# Side-chain swaps in a minibinder against a Clostridium phage head-tail adaptor

The target is a phage head-tail adaptor from Clostridium.

Target sequence: MQFINPIYLVENQNCTSDDNGDIKNNPIQRKVLADIESIKQTEFYQAQANGLKPEITFIVRSFEYKGEKNIKHGEKNYKLLRSFDRLDGFTELVCIGVVNNVSS

Starting binder sequence: SFKKMKKKLKKHLKKLGKKMKKKAGFSKKEIKEIKEELIEKSEKNYERNPPKDEEEAMIFEKRLKKSMNKVVDKLIKEKLAEQNQ

Here is the predicted structure of the unmutated complex.
């Protein structure tokens, strides 16, 4: 395990909680170093060809995870499907990619 | 609820505590602290991702037990390595 991959844990904010005059919410993003557990490349390759979103697992230190449900890695956004504390000081964040409709 | 799962996890931890004492000579105090920490972490784990039904609860419980086994085995290995120096 090598915790060298920067990811951003995006603060949980419902748009309703921040509707008081600001339409654009800029939630705080906390940069942490993570390990990326293997994605089954063969399954994801075929799933991507069929338009399915890949699952990826980030491993973070448990004390750094505060229950965020949105994760950013590189230029890609991920939504948390589930988390699991391994009880050894590390937490798994099982995520699925969010399709962005932005020009790039 | 976690209350039912906690009883099963404590029973499993009792077995692991005996293993820690027999294999590596952990004290009663050390074992008690480790068991309390693992239960506390398991409860937080459950609260963040409560299982939706009985099937998910069984899977979640199994996974916690496997994680506890790995943690305890690592602690035993580390304690033995310190004793052999």
């Amino acid at each position: 395990m090598q915790f060298i991959n920067p990811i951003y844990l995006v603060e949980n904010q419902n748009c309703t909680s921040d509707d008081n005059g600001d339409i654009k919410n800029n939630p705080i993003q906390r940069k942490v170093l993570a390990d990326i557990e293997s994605i089954k490349q063969t399954e994801f390759y075929q799933a991507q060809a069929n338009g399915l979103k890949p699952e990826i697992t980030f491993i973070v230190r448990s004390f750094e995870y505060k229950g965020e449900k949105n994760i950013k890695h590189g230029e890609k956004n991920y939504k948390l499907l589930r988390s699991f504390d391994r009880l050894d000081g590390f937490t798994e964040l099982v995520c699925i990619g969010v399709v962005n409709n932005v020009s790039s | 609820s976690f209350k039912k799962m906690k009883k099963k996890l404590k029973k499993h931890l009792k077995k692991l505590g005996k293993k820690m004492k027999k294999k590596a000579g952990f004290s009663k105090k050390e074992i008690k602290e480790i068991k309390e920490e693992l239960i506390e972490k398991s409860e937080k784990n459950y609260e963040r991702n409560p299982p939706k039904d009985e099937e998910e609860a069984m899977i979640f419980e199994k996974r916690l037990k496997k994680s506890m086994n790995k943690v305890v085995d690592k602690l035993i290995k580390e304690k033995l390595a310190e004793q052999n120096q």

All structures and binding effects described here are computed predictions, not experimental measurements.

## Trial 1: N45S

As long as N45S is included, the binder is predicted to fall far short of the running best, here the starting design. Binder Asn45, in helix 2, rests against target Phe84 and Asp85 and hydrogen bonds to the Asp85 backbone. The serine variant cannot be placed reliably on the target, perhaps because the shorter side chain fills this site poorly. Asn45 stays.

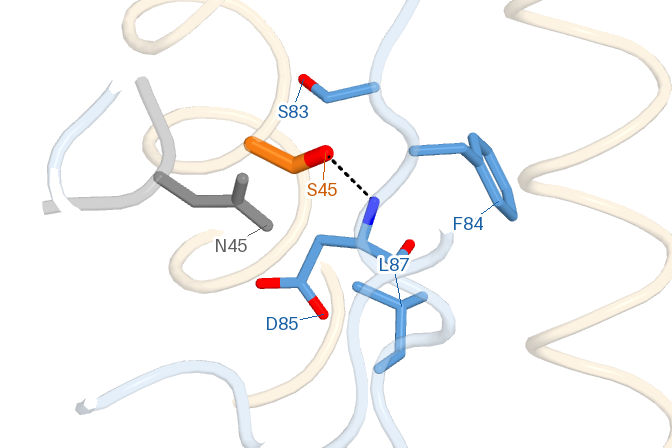
N45S beside target Ser83, Phe84, Asp85 and Leu87, with the old side chain in gray, the new one in orange and target residues in blue. In every panel, a dashed line is a polar contact in that particular model; the discussion ignores those that don't recur across predictions.

## Trial 2: E40K

The binder with E40K is predicted to outbind the running best. Position 40, in helix 2, makes no lasting contact with the target as either glutamate or lysine, so the contacts do not explain the gain. The charge reversal may act through the binder's own helices or through longer-range electrostatics. E40K is carried forward.

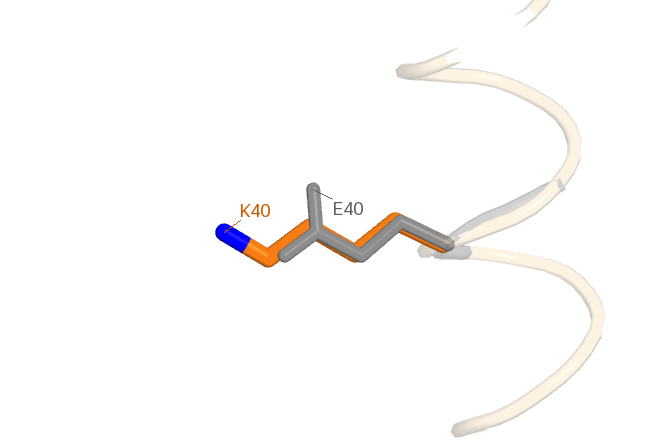
E40K, with the old binder overlaid on the new pose and no target residue near enough to draw.

## Trial 3: L64Y and S67I

If the binder undergoes L64Y and S67I, its complex with the target is expected to form much less readily. In binder helix 3, Leu64 lies against target Phe84 and Leu87, and Ser67 against target Arg86 and Leu87. The variant has no dependable bound arrangement. Added bulk may crowd target Leu87, but neither swap can be blamed individually, and both are dropped.

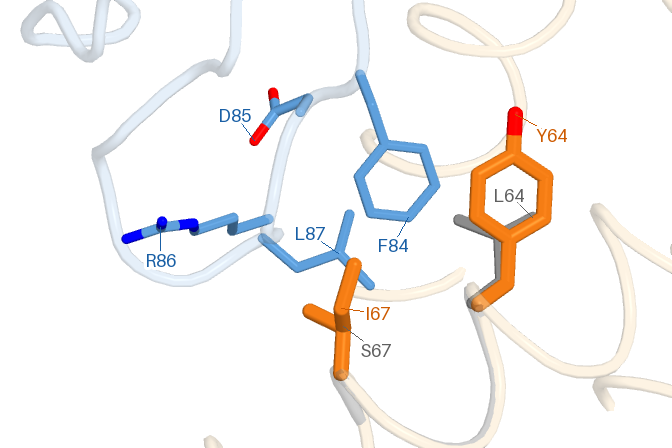
L64Y and S67I, with the variant overlaid on the earlier design's pose, beside target Phe84, Asp85, Arg86 and Leu87.

## Trial 4: K41Q

With K41Q included, the binder is predicted to underperform the running best by a wide margin. In the running best, Lys41 of helix 2 leans on target Leu87, plausibly through the hydrocarbon part of its side chain. With glutamine, the binder's placement becomes uncertain. Either lysine's length or its charge could matter, and Lys41 is retained.

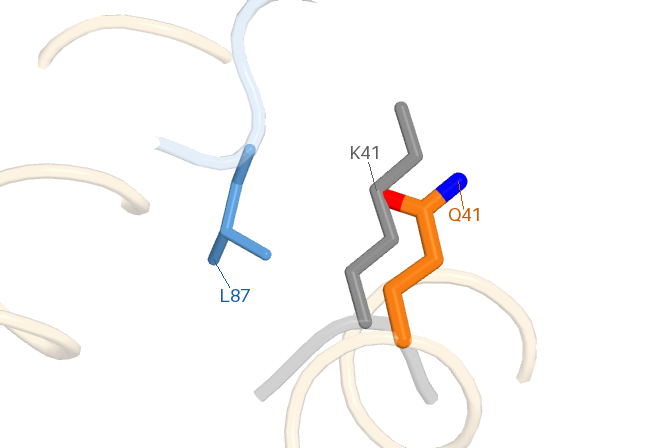
K41Q next to target Leu87.

## Trial 5: R48K

The binder with R48K is predicted to underperform the running best. Binder Arg48, in helix 2, lies against target Tyr65 and hydrogen bonds to its backbone. Lysine keeps the bond but loses the packing, which suggests that arginine's broad, flat guanidinium group supplies more than charge.

Binder Asn49 gains hydrogen bonds to target Tyr65 and Lys69 but loses its bond to the target Ser83 backbone. Binder Leu38 and Val71 also part from target Leu87 and Asp88, respectively. The swap is discarded.

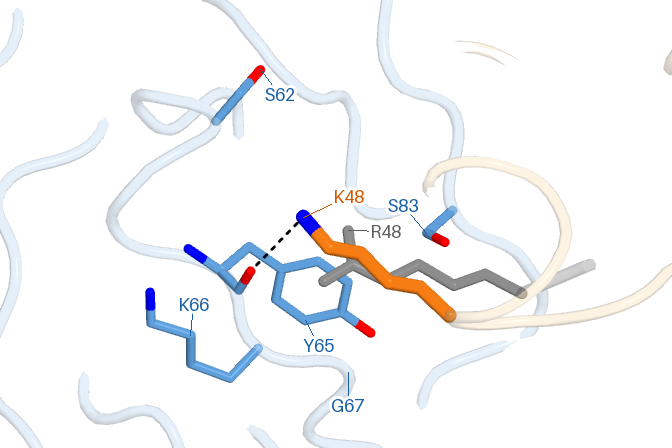
R48K among target Ser62, Tyr65, Lys66, Gly67 and Ser83.

## Trial 6: R48G and S67A

If the binder undergoes R48G and S67A, the complex is expected to form less readily. Lacking a side chain, binder Gly48 gives up the hydrogen bond and packing at target Tyr65 and only grazes target Lys69. Binder Ala67 still meets target Leu87 but no longer Arg86. Either loss could account for the decline, and neither swap is kept.

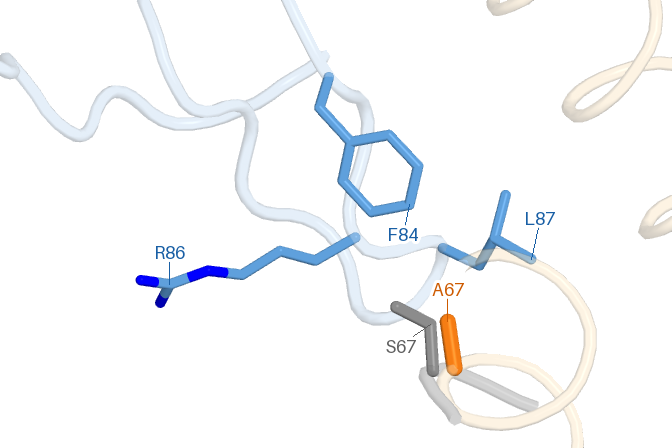
S67A near target Phe84, Arg86 and Leu87.

## Trial 7: F60L

As long as F60L is included, the binder is predicted to outbind the running best. Position 60, in helix 3, sits against target Phe84 both before and after the swap, so no new partner explains the gain. One inference is that leucine, still hydrophobic but smaller, fits more comfortably beside the target's ring. The running best now carries E40K and F60L.

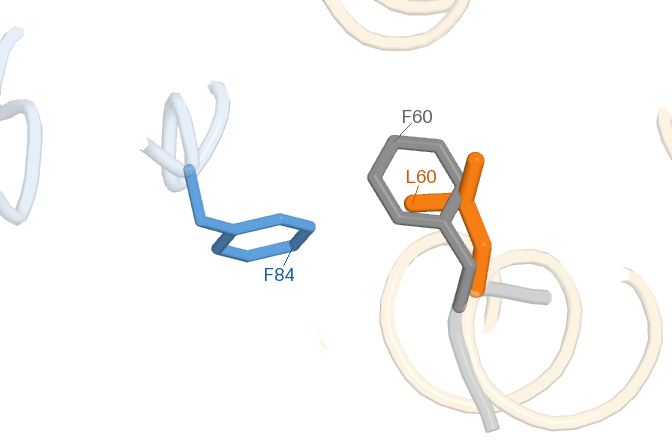
F60L beside target Phe84.

## Trial 8: R48E and L64I

The binder with R48E and L64I falls far behind the running best in predicted binding. Binder Glu48, shorter than arginine and opposite in charge, loses target Tyr65 and only brushes target Ser83. Binder Ile64 keeps target Phe84 but loses Leu87, which also slips away from binder Met68. Isoleucine branches closer to the backbone than leucine and may fit this patch poorly, though the effects of the swaps cannot be separated. Both are dropped.

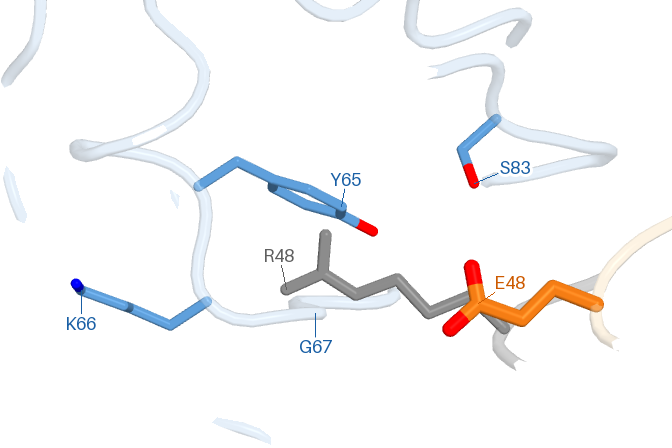
R48E with target Tyr65, Lys66, Gly67 and Ser83.

## Trial 9: E55L and K66E

If the binder undergoes E55L and K66E, its complex with the target is predicted to form more readily. Neither helix 3 position touches the target consistently, before or after, but their neighbors gain contacts. Binder Glu56 forms a salt bridge with target Arg82, and binder Ile59 settles against target Gln46. Binder Arg63 also comes near target Lys40, a potentially repulsive pairing.

The swaps may adjust how helix 3 lies on the target, although neither can take the credit alone. Both join E40K and F60L in the running best.

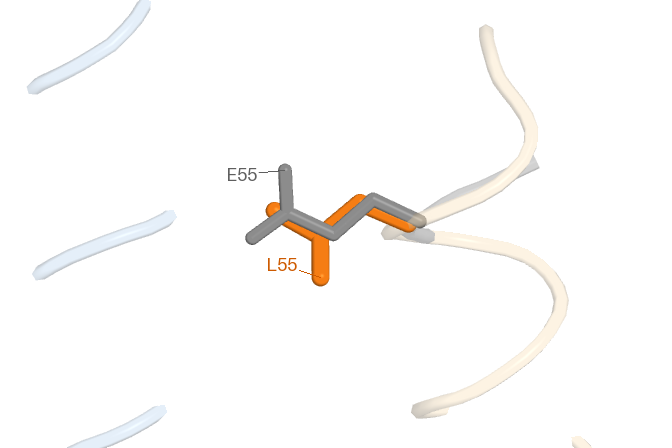
E55L, with the old binder overlaid on the new pose and no target residue close enough to show.

## Trial 10: N45S

With N45S included in this updated background, the binder is predicted to trail the running best badly. Binder Ser45 preserves asparagine's contact and backbone hydrogen bond with target Asp85 but no longer reaches target Phe84. Binder Ser67 also loses its packing and backbone hydrogen bond with target Arg86. Together with trial 1, this suggests that a hydrogen bond at position 45 is not enough without asparagine's fuller shape. Asn45 stays.

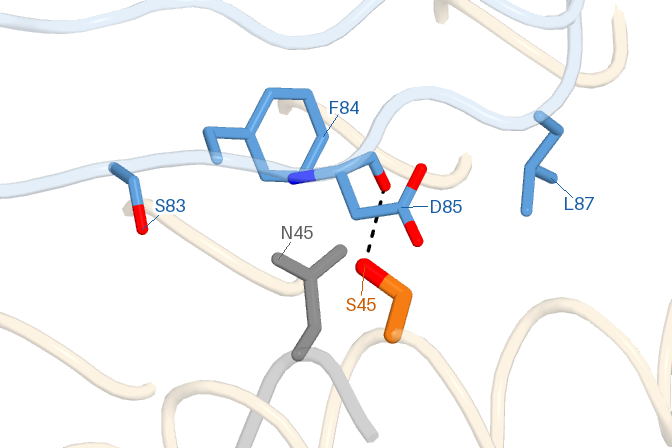
N45S alongside target Ser83, Phe84, Asp85 and Leu87.

## Trial 11: R48K

The binder with R48K is predicted to underperform the present running best by a large margin. This time binder Lys48 loses both the hydrogen bond and the packing at target Tyr65, leaving only a glancing contact with target Ser83. As in trial 5, conserving the positive charge does not conserve the interaction. Arg48 is retained.

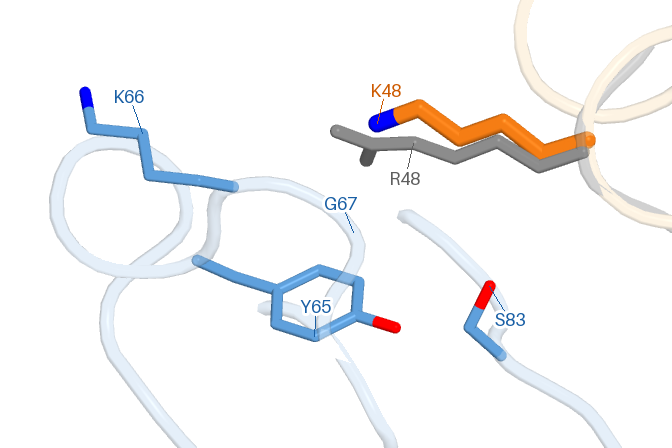
R48K near target Tyr65, Lys66, Gly67 and Ser83.

## Trial 12: I59F

If the binder undergoes I59F, the complex is expected to form about as readily as before. Phenylalanine at this helix 3 position rests on target Gln46, as isoleucine does, while binder Ser67 loses its hydrogen bond to the target Arg86 backbone. The site appears to tolerate a ring without rewarding it, and the running best keeps Ile59.

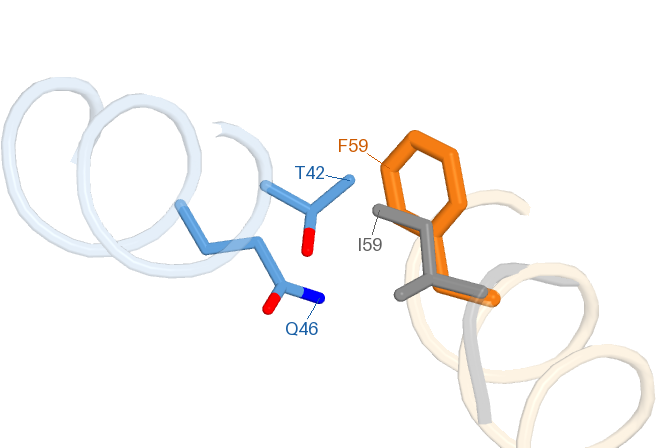
I59F beside target Thr42 and Gln46.

## Trial 13: R48Y

As long as R48Y is included, the binder is predicted to underperform the running best. Binder Tyr48 lies along target Tyr65, Lys66 and Gly67 but lacks arginine's backbone hydrogen bond. In helix 3, binder Glu56 loses its salt bridge with target Arg82, and binder Ile59 and Arg63 stop resting on target Gln46 and Lys40, respectively. Broader contact with the target loop seems not to repay these losses, and the swap is dropped.

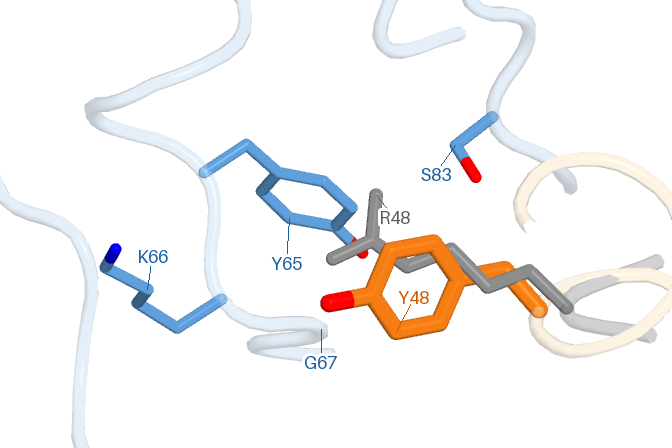
R48Y with target Tyr65, Lys66, Gly67 and Ser83.

## Trial 14: R48W

The binder with R48W is modelled as binding less well than the running best. Binder Trp48 contacts target Lys66 and Gly67 in place of Tyr65, and the backbone hydrogen bond disappears. Binder Glu56 and Ile59 again lose their respective links to target Arg82 and Gln46. Binder Arg63 moves away from the like charge of target Lys40, but any relief appears insufficient. A bulky ring at position 48 may unseat helix 3, and Arg48 stays.

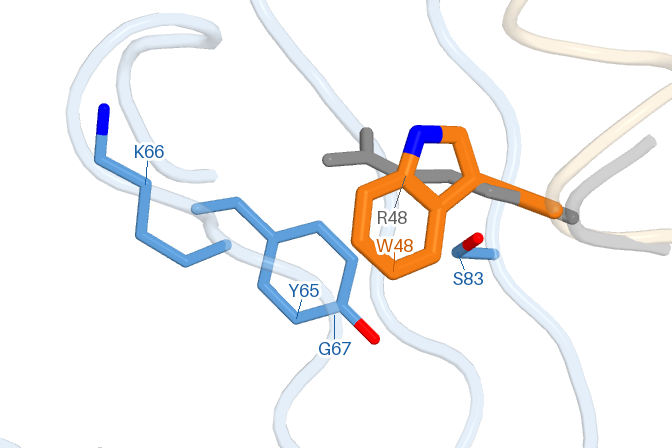
R48W among target Tyr65, Lys66, Gly67 and Ser83.

## Trial 15: R63M and L64F

If the binder undergoes R63M and L64F, the complex is predicted to form far less readily. Binder Arg63 makes salt bridges with target Glu43 and Glu92 and lies against target Phe84 and the like-charged Lys40. Binder Leu64 spans target Phe84 and Leu87.

The variant has no trustworthy placement on the target. Methionine cannot form salt bridges, and phenylalanine may be too large for leucine's site, but this trial does not isolate either cause. Both swaps are discarded.

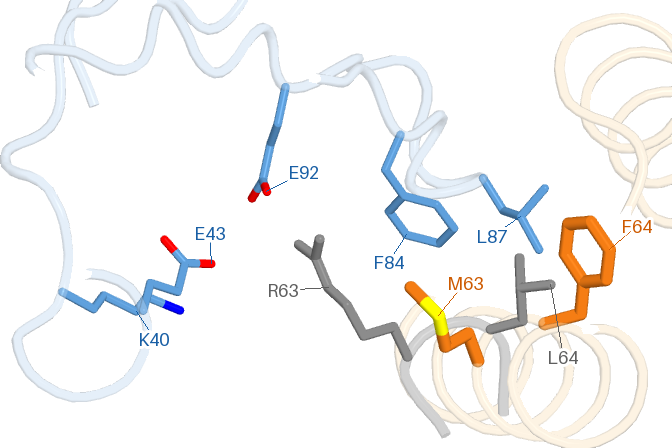
R63M and L64F with target Lys40, Glu43, Phe84, Leu87 and Glu92.

## Trial 16: E56R

With E56R included, the binder is expected to underperform the running best. Binder Glu56 touches target Gln46 and pairs with target Arg82, whereas Arg56 finds no stable partner. Binder Ile59 also leaves target Gln46, and binder Arg63 draws away from target Lys40. The reversal probably turns attraction to target Arg82 into repulsion. Glu56 is retained.

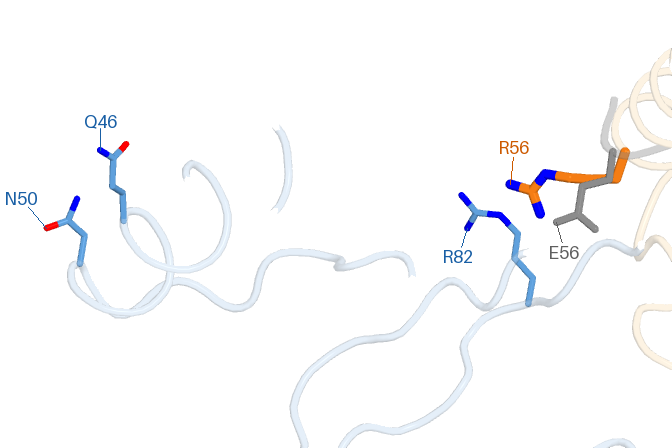
E56R near target Gln46, Asn50 and Arg82.

## Trial 17: L60Y

The binder with L60Y is predicted to bind far less well than the running best. Both side chains meet target Phe84, so the contacts alone do not explain the drop. Since leucine also outperforms phenylalanine in trial 7, an aromatic ring may fit awkwardly here, and tyrosine's hydroxyl may be costly to bury. Leu60 stays.

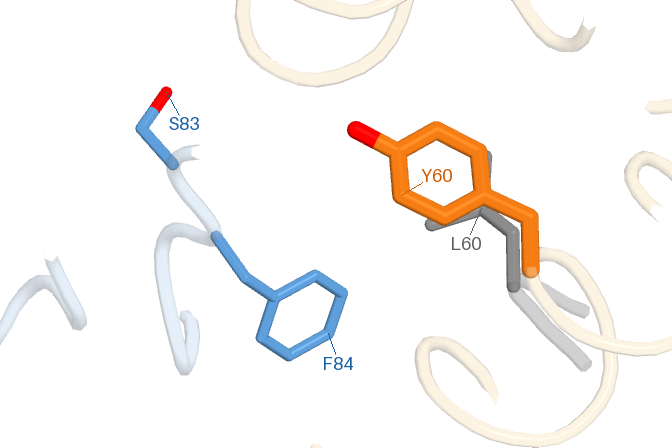
L60Y beside target Ser83 and Phe84.

## Trial 18: E56P and S67T

If the binder undergoes E56P and S67T, the complex is expected to form much less readily. Binder Pro56 loses the contact with target Gln46 and the salt bridge with target Arg82, and proline may also disturb helix 3. Binder Thr67 still touches target Arg86 and Leu87 but lacks serine's hydrogen bond to the Arg86 backbone. Binder Arg63 no longer rests on target Lys40. Either swap could contribute, and neither is kept.

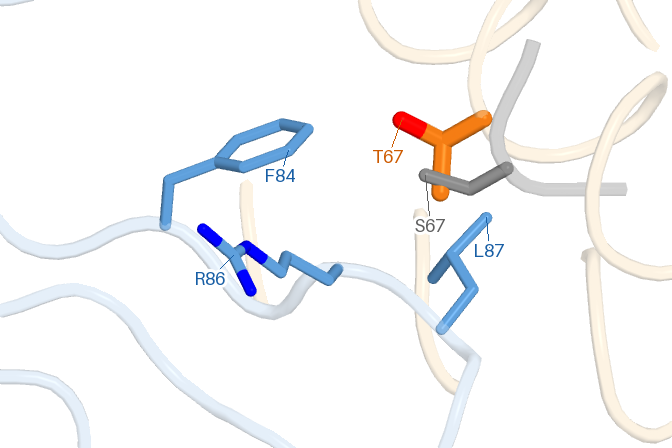
S67T alongside target Phe84, Arg86 and Leu87.

## The resulting design

The best design overall is that of trial 9, carrying E40K, E55L, F60L and K66E. It is predicted to bind far better than the starting design, and its interface is modelled with confidence.

Final binder sequence: SFKKMKKKLKKHLKKLGKKMKKKAGFSKKEIKEIKEELIKKSEKNYERNPPKDELEAMILEKRLKESMNKVVDKLIKEKLAEQNQ

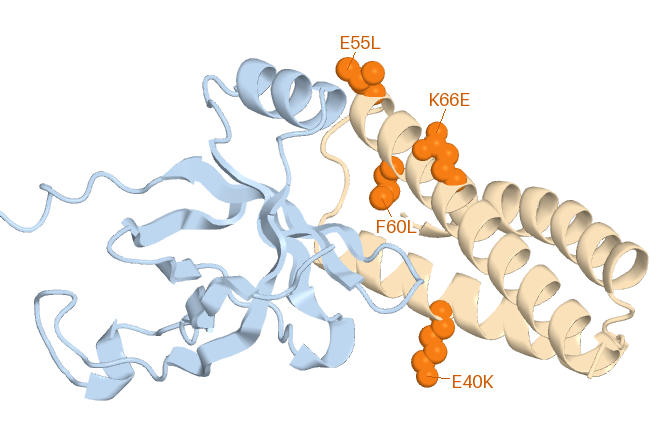
The whole final complex, with the target in pale blue, the binder in pale orange and side chains that differ from the start as orange spheres.

## What this target wants from a binder

The predictions favor a mostly aliphatic surface over target Phe84 and Leu87, supplied by binder Leu38, Lys41, Leu60, Leu64, Met68 and Val71. Leucine is preferred to phenylalanine or tyrosine at position 60, and lysine to glutamine at 41. Every variant replacing Leu64 fares much worse, although each includes a second swap.

Around this patch, the favored designs hydrogen bond to the target's backbone: binder Asn45 to Asp85, Arg48 to Tyr65, Asn49 to Ser83, and Ser67 to Arg86. The evidence is strongest for Asn45 and Arg48. Of the residues tried at 48, only arginine both bonds to target Tyr65 and lies against it.

The predictions also favor complementary charges, with binder Glu56 facing target Arg82 and binder Arg63 facing target Glu43 and Glu92, though Arg63 is never changed alone. Binder position 59 accepts isoleucine or phenylalanine. Outside the direct contacts, binder Lys40 and the pair of Leu55 and Glu66 are favored for less certain reasons.

The changes to avoid in the binder, on these predictions, are serine at 45, glutamine at 41, replacement of Arg48 even by lysine, a positive charge at 56, and aromatic bulk at 60 and possibly 64.